Designing a minibinder against LIM and cysteine-rich domains protein 1

A leucine on a helix near the start of the target chain stood out in this site, with side chains from neighboring binder helices gathered around it. The target was LIM and cysteine-rich domains protein 1, possibly only part of the full protein, and the binder was a 94-residue minibinder. All structures and binding effects described here were computed, and none was measured.

Target sequence: MPAMPGGLWRLRATLVEGLQYMELIPKERQPVTGTEGALYRRRQLLHQLPVHDLDPARCRGLVEAELPLMEDFVRRYKSEALGVGEVALPGQGGQPKEEGRPHDKPEDKPKAGEAAAPPTTNGSLGDPTKEGEYVCELCRGAVPADSPVVYAEHAGYGKQWHPGCFLCAQCSEPLVDLIYFWKDGAPWCGRHYCQSLRPRCAGCDEIIFAEDFQRVDELAWHRRHFVCEGCEQALSGRAYIVTKGHLLCPTCSKTGRS

Starting binder: MRRRRLSAEELIELLKEKLGDFFDLPFFRRILRMMREVLEESPDDPEALEEILELFKEFVRFFLPDLPDDELEEILESFTPDVLRELFKAIFEE

This is the structural model for those sequences.
Amino acid sequence: MPAMPGGLWRLRATLVEGLQYMELIPKERQPVTGTEGALYRRRQLLHQLPVHDLDPARCRGLVEAELPLMEDFVRRYKSEALGVGEVALPGQGGQPKEEGRPHDKPEDKPKAGEAAAPPTTNGSLGDPTKEGEYVCELCRGAVPADSPVVYAEHAGYGKQWHPGCFLCAQCSEPLVDLIYFWKDGAPWCGRHYCQSLRPRCAGCDEIIFAEDFQRVDELAWHRRHFVCEGCEQALSGRAYIVTKGHLLCPTCSKTGRS
Amino acid sequence: MRRRRLSAEELIELLKEKLGDFFDLPFFRRILRMMREVLEESPDDPEALEEILELFKEFVRFFLPDLPDDELEEILESFTPDVLRELFKAIFEE
Repeated sequence: MPAMPGGLWRLRATLVEGLQYMELIPKERQPVTGTEGALYRRRQLLHQLPVHDLDPARCRGLVEAELPLMEDFVRRYKSEALGVGEVALPGQGGQPKEEGRPHDKPEDKPKAGEAAAPPTTNGSLGDPTKEGEYVCELCRGAVPADSPVVYAEHAGYGKQWHPGCFLCAQCSEPLVDLIYFWKDGAPWCGRHYCQSLRPRCAGCDEIIFAEDFQRVDELAWHRRHFVCEGCEQALSGRAYIVTKGHLLCPTCSKTGRS
Repeated sequence: MRRRRLSAEELIELLKEKLGDFFDLPFFRRILRMMREVLEESPDDPEALEEILELFKEFVRFFLPDLPDDELEEILESFTPDVLRELFKAIFEE
């Protein structure tokens, strides 16, 4: 019956490694119900994975003619970049998920003809004394063999990160739920990945699919959203003031910035 | 304290109430999926079920340290193979 517990062994290992991983996350960010960590996770989900980057029905700046562009954009990033980090001990990332766990058979059967082979001093299990063999991709620091790390399939399982180093390459925020978008050899959060491909509208927070849009400094706007927040007057070709992402005509700026 | 078994619908509602944000956590859902895979390989195996429940208890104690032990045991008593199959169907196949 050991063949039947193969999935059970994998479940236990996954749970143990996952809980060890969680212990390495700062306590105030651990998503324990009713704590600041749970609130932190919700805020990060809303920021890193806004629903208007995924679902055209949740967009208010998307016109019907642009729908196919957004659908193609979403399809492409899901197939090319999107992934979820996998927690495992160093060297164990990418282990098969099927019920292929080795049965109770000895891994290293006796090699009688090779008795002259050096003694296998630790013989059968991982070698926790090889802590310097693995390094973190971000900080280049050593990874202890008995401490869990994050693997990203898109990076290949020869690369790993400390739990605290699996960060967005653009903003350095921890990747919420280990959800990453692979770009330029590094993980990115969804918000910055999408922004790297197309401009984000400062008025509605949505990715702009129109060819014609308004850019002011580092901000972009759908043309129809380039309006005064106070009086809704169109501002293309007119004077305007931008403060903390708010866009006002000079008149509304002087009268209360609403 | 109360020792009645819950239906799959009642169990889902209880889990959502007790686990809150964790119900949608990819790690939690991965654990549930792996539990399903074990039960599919070992249907009605009481030793496999018992181990799954102990692992689930360890998981819950970490994320819900204030959940009273009697409430956790009430949840675990409802985890029969039939109820778990309905739970997994409701979560992953709908």

That leucine was the target's L11. With L8, L15, L19 and M22 it formed a hydrophobic stripe, which the binder's second and third helices covered. Binder loops reached the target's P31 to T33 loop and its arginines R41 and R42. Each mutant was made from the current lead, the best design up to that point, and compared with it.

The mutation P to E at position 26 was predicted to weaken binding. The binder's proline had rested against target D177, whereas the glutamate found no lasting partner, and binder F27 lost its contact with target T14. A carboxylate was probably a poor neighbor for an aspartate.

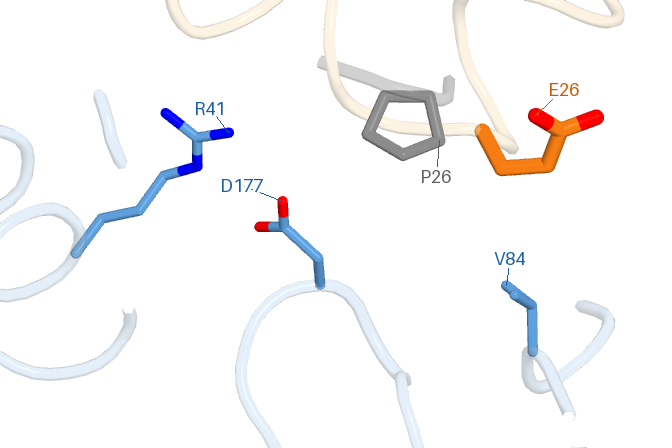
P to E at position 26 with target R41, V84 and D177; in the close-ups the old side chain is gray, the new one orange and target residues blue. Only one of the repeated predictions is pictured each time, with dashes for its possible hydrogen bonds; the description keeps to bonds found in a majority of the models.

With E to N at position 58, predicted binding was reduced. The glutamate on the third helix had only grazed target R12, L15 and L19, and the asparagine held no contact, although binder E41 gained a hydrogen bond to the backbone of target G7. Removing a negative charge near R12 may have been the cost.

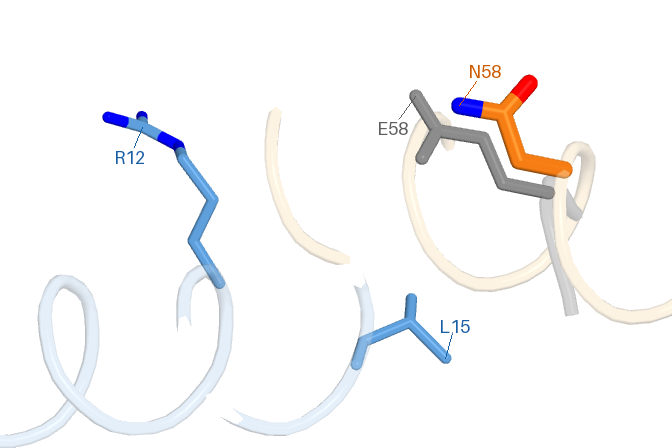
E to N at position 58, with target R12 and L15.

Changing E to K at position 41 left predicted binding essentially unchanged, and the lead was kept. The glutamate had brushed target G7, and the lysine engaged nothing consistently. Charge seemed to matter little at this edge of the second helix.

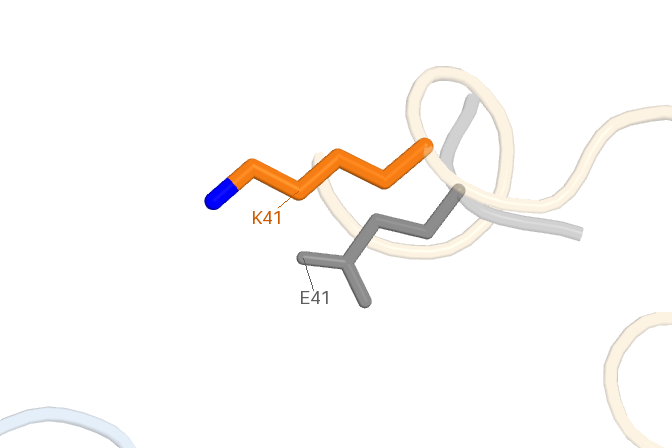
E to K at position 41, with the old binder overlaid on the new pose and no target residue near enough to draw.

The mutant with R to Y at position 30 was inferior by the score. The arginine had sat near a like charge, target K97, while the tyrosine packed against target T14. Trading a possible repulsion for packing would ordinarily help, so the contacts did not explain the result.

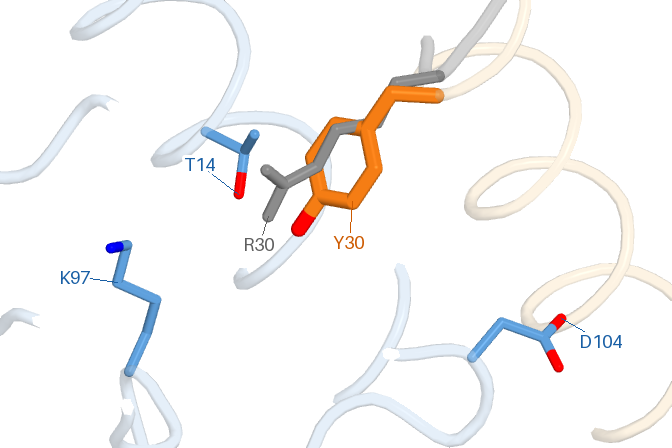
R to Y at position 30, with target T14, K97 and D104.

Replacing D with W at position 21 reduced predicted binding. This loop aspartate had made a salt bridge with target R42 and a backbone hydrogen bond to R41. The tryptophan gave up both, instead lying against target P31, V32, T33 and R41 and hydrogen bonding to T33, while binder F22 lost target V32. The bulky ring may have disturbed how the loop sat.

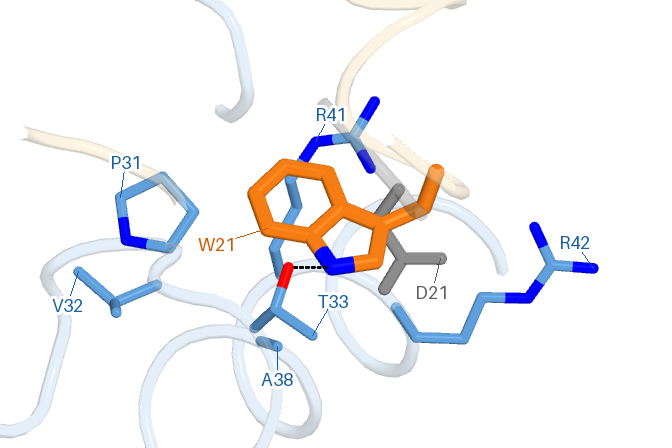
D to W at position 21, with target P31 to T33, A38, R41 and R42.

The mutation E to Y at position 37 was predicted to weaken binding greatly. The glutamate on the second helix had made only glancing contact with target K97, and the tyrosine had no regular partner. Binder F22 also came away from target P31 and V32. A lost attraction to the lysine was possible, but hardly accounted for so large an effect.

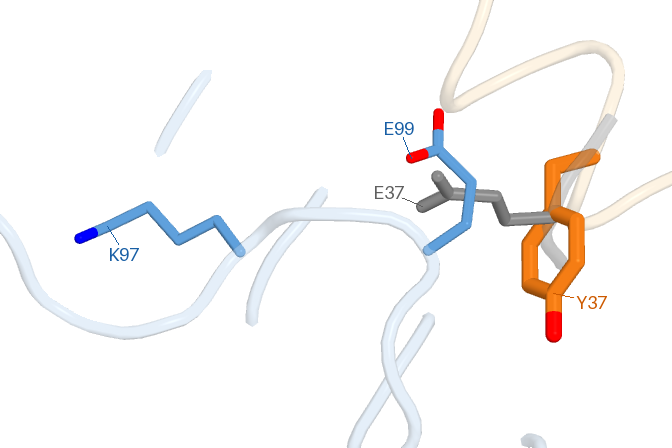
E to Y at position 37, with target K97 and E99.

Predicted binding fell with F to W at position 59. Both rings packed on target L15, but contacts shifted elsewhere. Binder F27 traded target T14 for M22, binder F22 lost target P31 and V32, and binder E41 and F63 gained hydrogen bonds to the backbone of target G7 and T33, respectively. The larger ring apparently nudged the interface into a poorer fit.

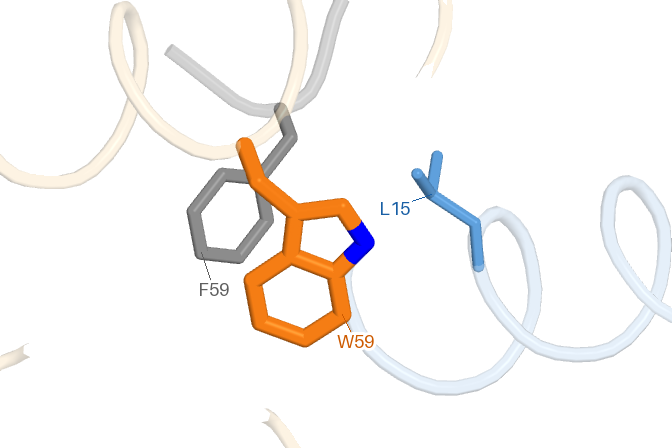
F to W at position 59, with target L15.

Changing F to Y at position 63 gave a mutant inferior by the score. At the end of the third helix, the phenylalanine had touched target L19 and M22. The tyrosine kept only M22, and binder F22 again lost target P31 and V32. There may have been little room for the added hydroxyl.

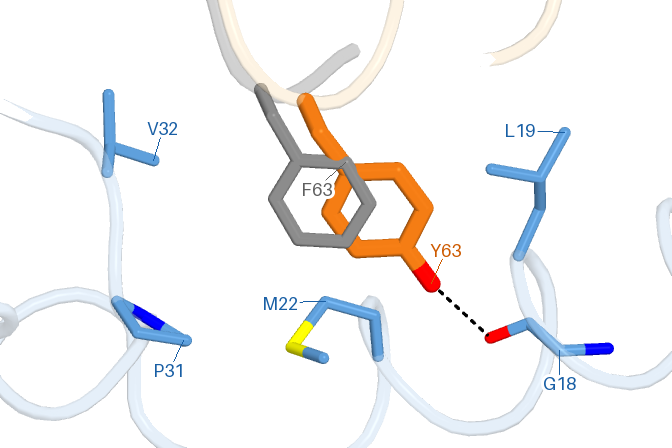
F to Y at position 63, with target G18, L19, M22, P31 and V32.

With I to E at position 31, predicted binding was sharply reduced. The isoleucine had sat on target L11 and L15, in the middle of the stripe, and the mutant could not be placed on the target with confidence. The likely reason was the cost of burying a charge among leucines, away from water.

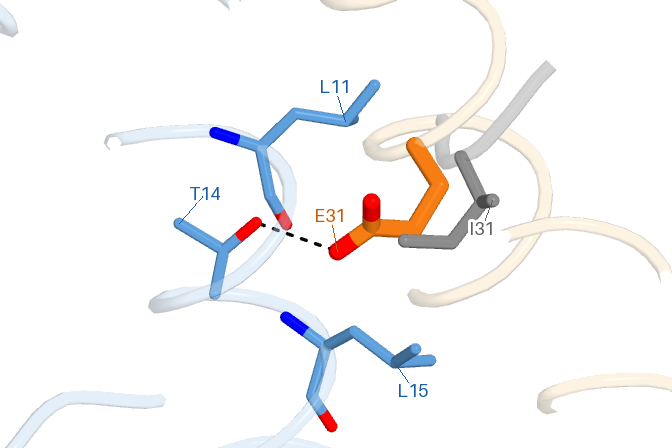
I to E at position 31, with target L11, T14 and L15.

The mutation F to R at position 27 was predicted to weaken binding severely. The ring had lain over target T14 and G18, where glycine's lack of a side chain left room for a flat group. No reliable binding arrangement emerged for the mutant, which suggested that a flexible, charged side chain could not replace that nonpolar cover.

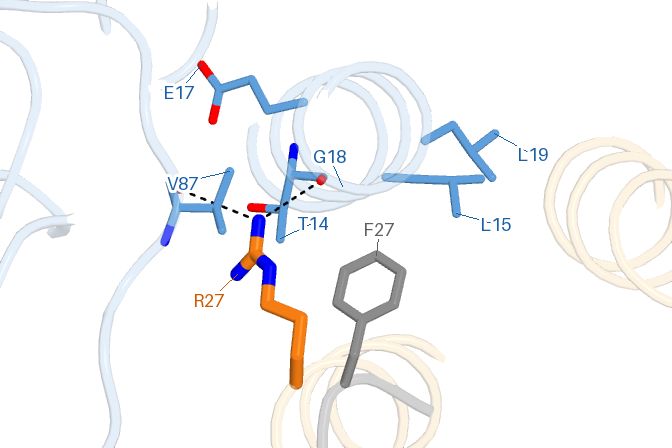
F to R at position 27, with target T14, L15, E17, G18, L19 and V87.

Replacing F with W at position 63 lowered predicted binding. The tryptophan kept target M22, left L19 and reached P31 and V32, the residues that binder F22 lost. Together with the tyrosine result, this suggested that the position tolerated little beyond the size of phenylalanine.

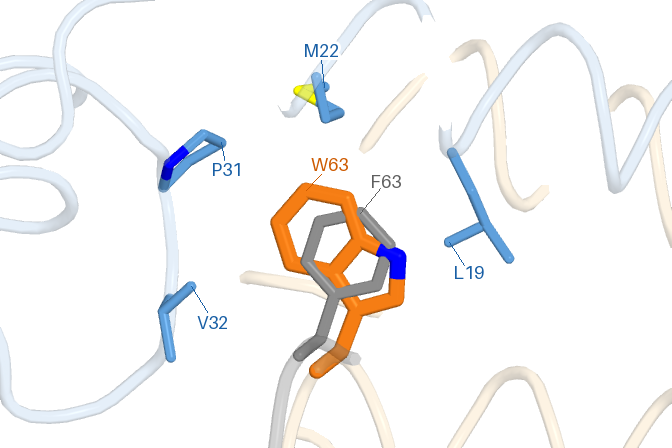
F to W at position 63, with target L19, M22, P31 and V32.

The mutant with L to W at position 55 was far inferior by the score. The tryptophan touched target L11, R12 and L15, just as the leucine had, while binder F59 gained target L19 and binder F22 lost target V32. Such modest changes did not explain the drop, though crowding in the center of the interface was plausible.

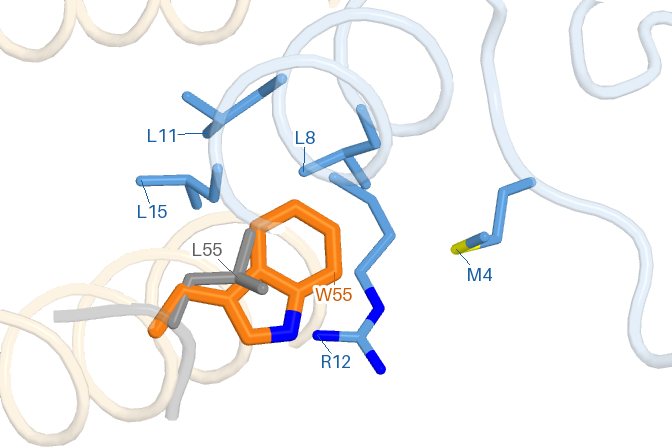
L to W at position 55, with target M4, L8, L11, R12 and L15.

Changing L to I at position 32 improved predicted binding, and this mutant became the current lead. Neither side chain held a contact with the target. Elsewhere, binder F22 gained target A38 and R41, binder L25 lost R41, and binder F27 lost target T14. The effect was presumably indirect, with the beta-branched isoleucine altering how the second helix sat within the binder.

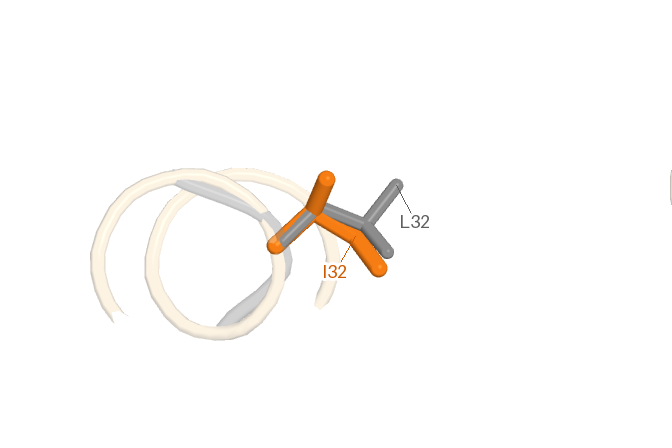
L to I at position 32, with no target residue near enough to draw.

On that background, D to N at position 21 made no real difference to predicted binding and was not kept. The asparagine retained the backbone hydrogen bond to target R41 but lost the salt bridge with R42. The charge therefore seemed dispensable, and the tryptophan had more likely suffered from its bulk or the lost hydrogen bond.

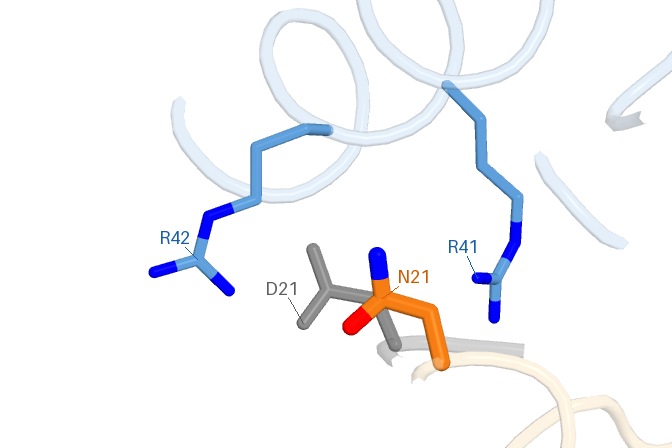
D to N at position 21, with target R41 and R42.

The mutation F to V at position 22 was predicted to strengthen binding, and it joined I32 in the current lead. The loop phenylalanine had packed on target P31, V32, T33, A38 and R41. The valine only skimmed P31, T33 and R41, and binder L25 regained R41. A smaller residue may have let the loop settle more easily. The result also cast doubt on lost F22 contacts as the cause of earlier declines.

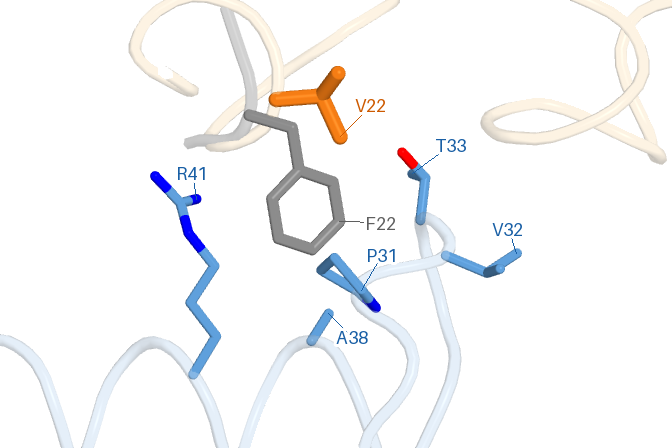
F to V at position 22, with target P31 to T33, A38 and R41.

With F to M at position 62, predicted binding dropped steeply. The ring on the third helix had spanned target L19, M22, E23 and V32, whereas the methionine reached only L19. Binder F27 also lost target L19, and binder F63 lost target P31. A slim, flexible chain apparently could not fill the space between the target's helix and loop.

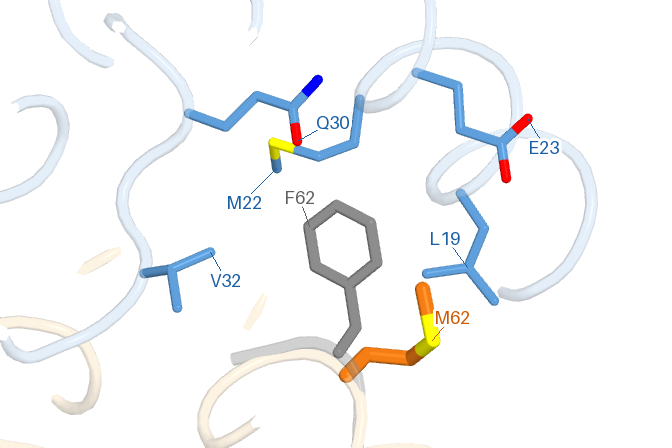
F to M at position 62, with target L19, M22, E23, Q30 and V32.

Changing K to P at position 18 was predicted to weaken binding. Both residues made only faint contact with target T33. Binder P26 gained packing on target V84 and binder E58 a salt bridge with target R12, so the contacts offered no explanation. Proline, which lacks a backbone NH, may have distorted the binder's first helix.

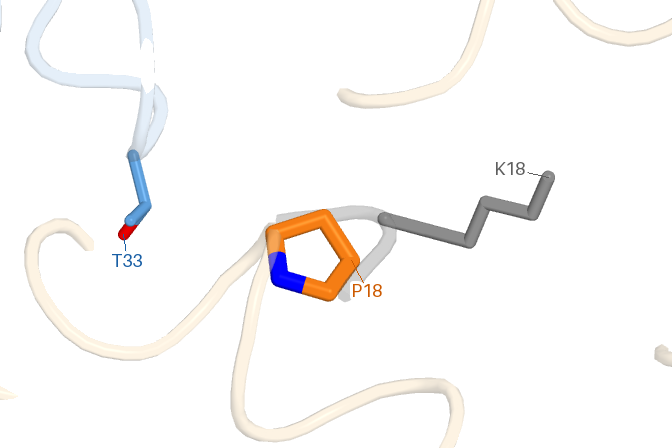
K to P at position 18, with the old binder overlaid on the new pose and target T33 drawn.

The best design overall carried L to I at position 32 and F to V at position 22. It was far superior to the starting binder by the score, and its interface was predicted with confidence.

Final binder: MRRRRLSAEELIELLKEKLGDVFDLPFFRRIIRMMREVLEESPDDPEALEEILELFKEFVRFFLPDLPDDELEEILESFTPDVLRELFKAIFEE

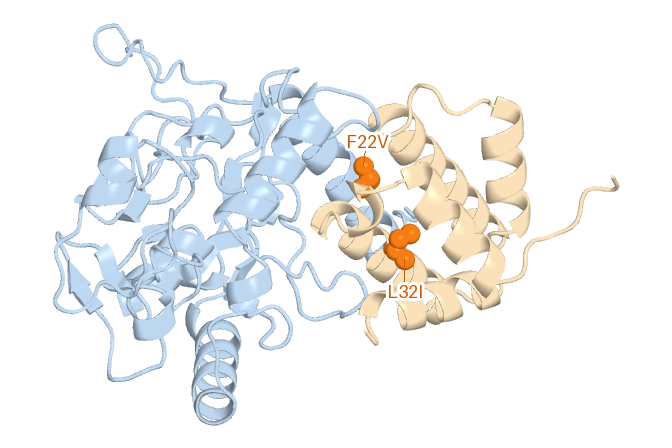
The whole final complex, with the target pale blue, the binder pale orange and the side chains that differ from the start as orange spheres.

The predictions favored a closely fitted nonpolar cover for the target's hydrophobic stripe. On the binder, that meant aliphatic I31 and L55 over target L11 and L15, and phenylalanines at 27 over G18, at 59 on L15, and at 62 and 63 around M22 and the adjoining loop. Binder M34, M35 and V38 also covered L11, and binder E51 paired with target R12, but these positions were never varied. Around the rim, the predictions favored proline at 26, arginine at 30, glutamate at 37 and 58, aspartate or asparagine at 21 and the smaller valine at 22, with isoleucine at 32 behind the interface. They disfavored charges at 27 and 31, larger side chains at 21, 55, 59 and 63, loss of the ring at 62, and proline at 18.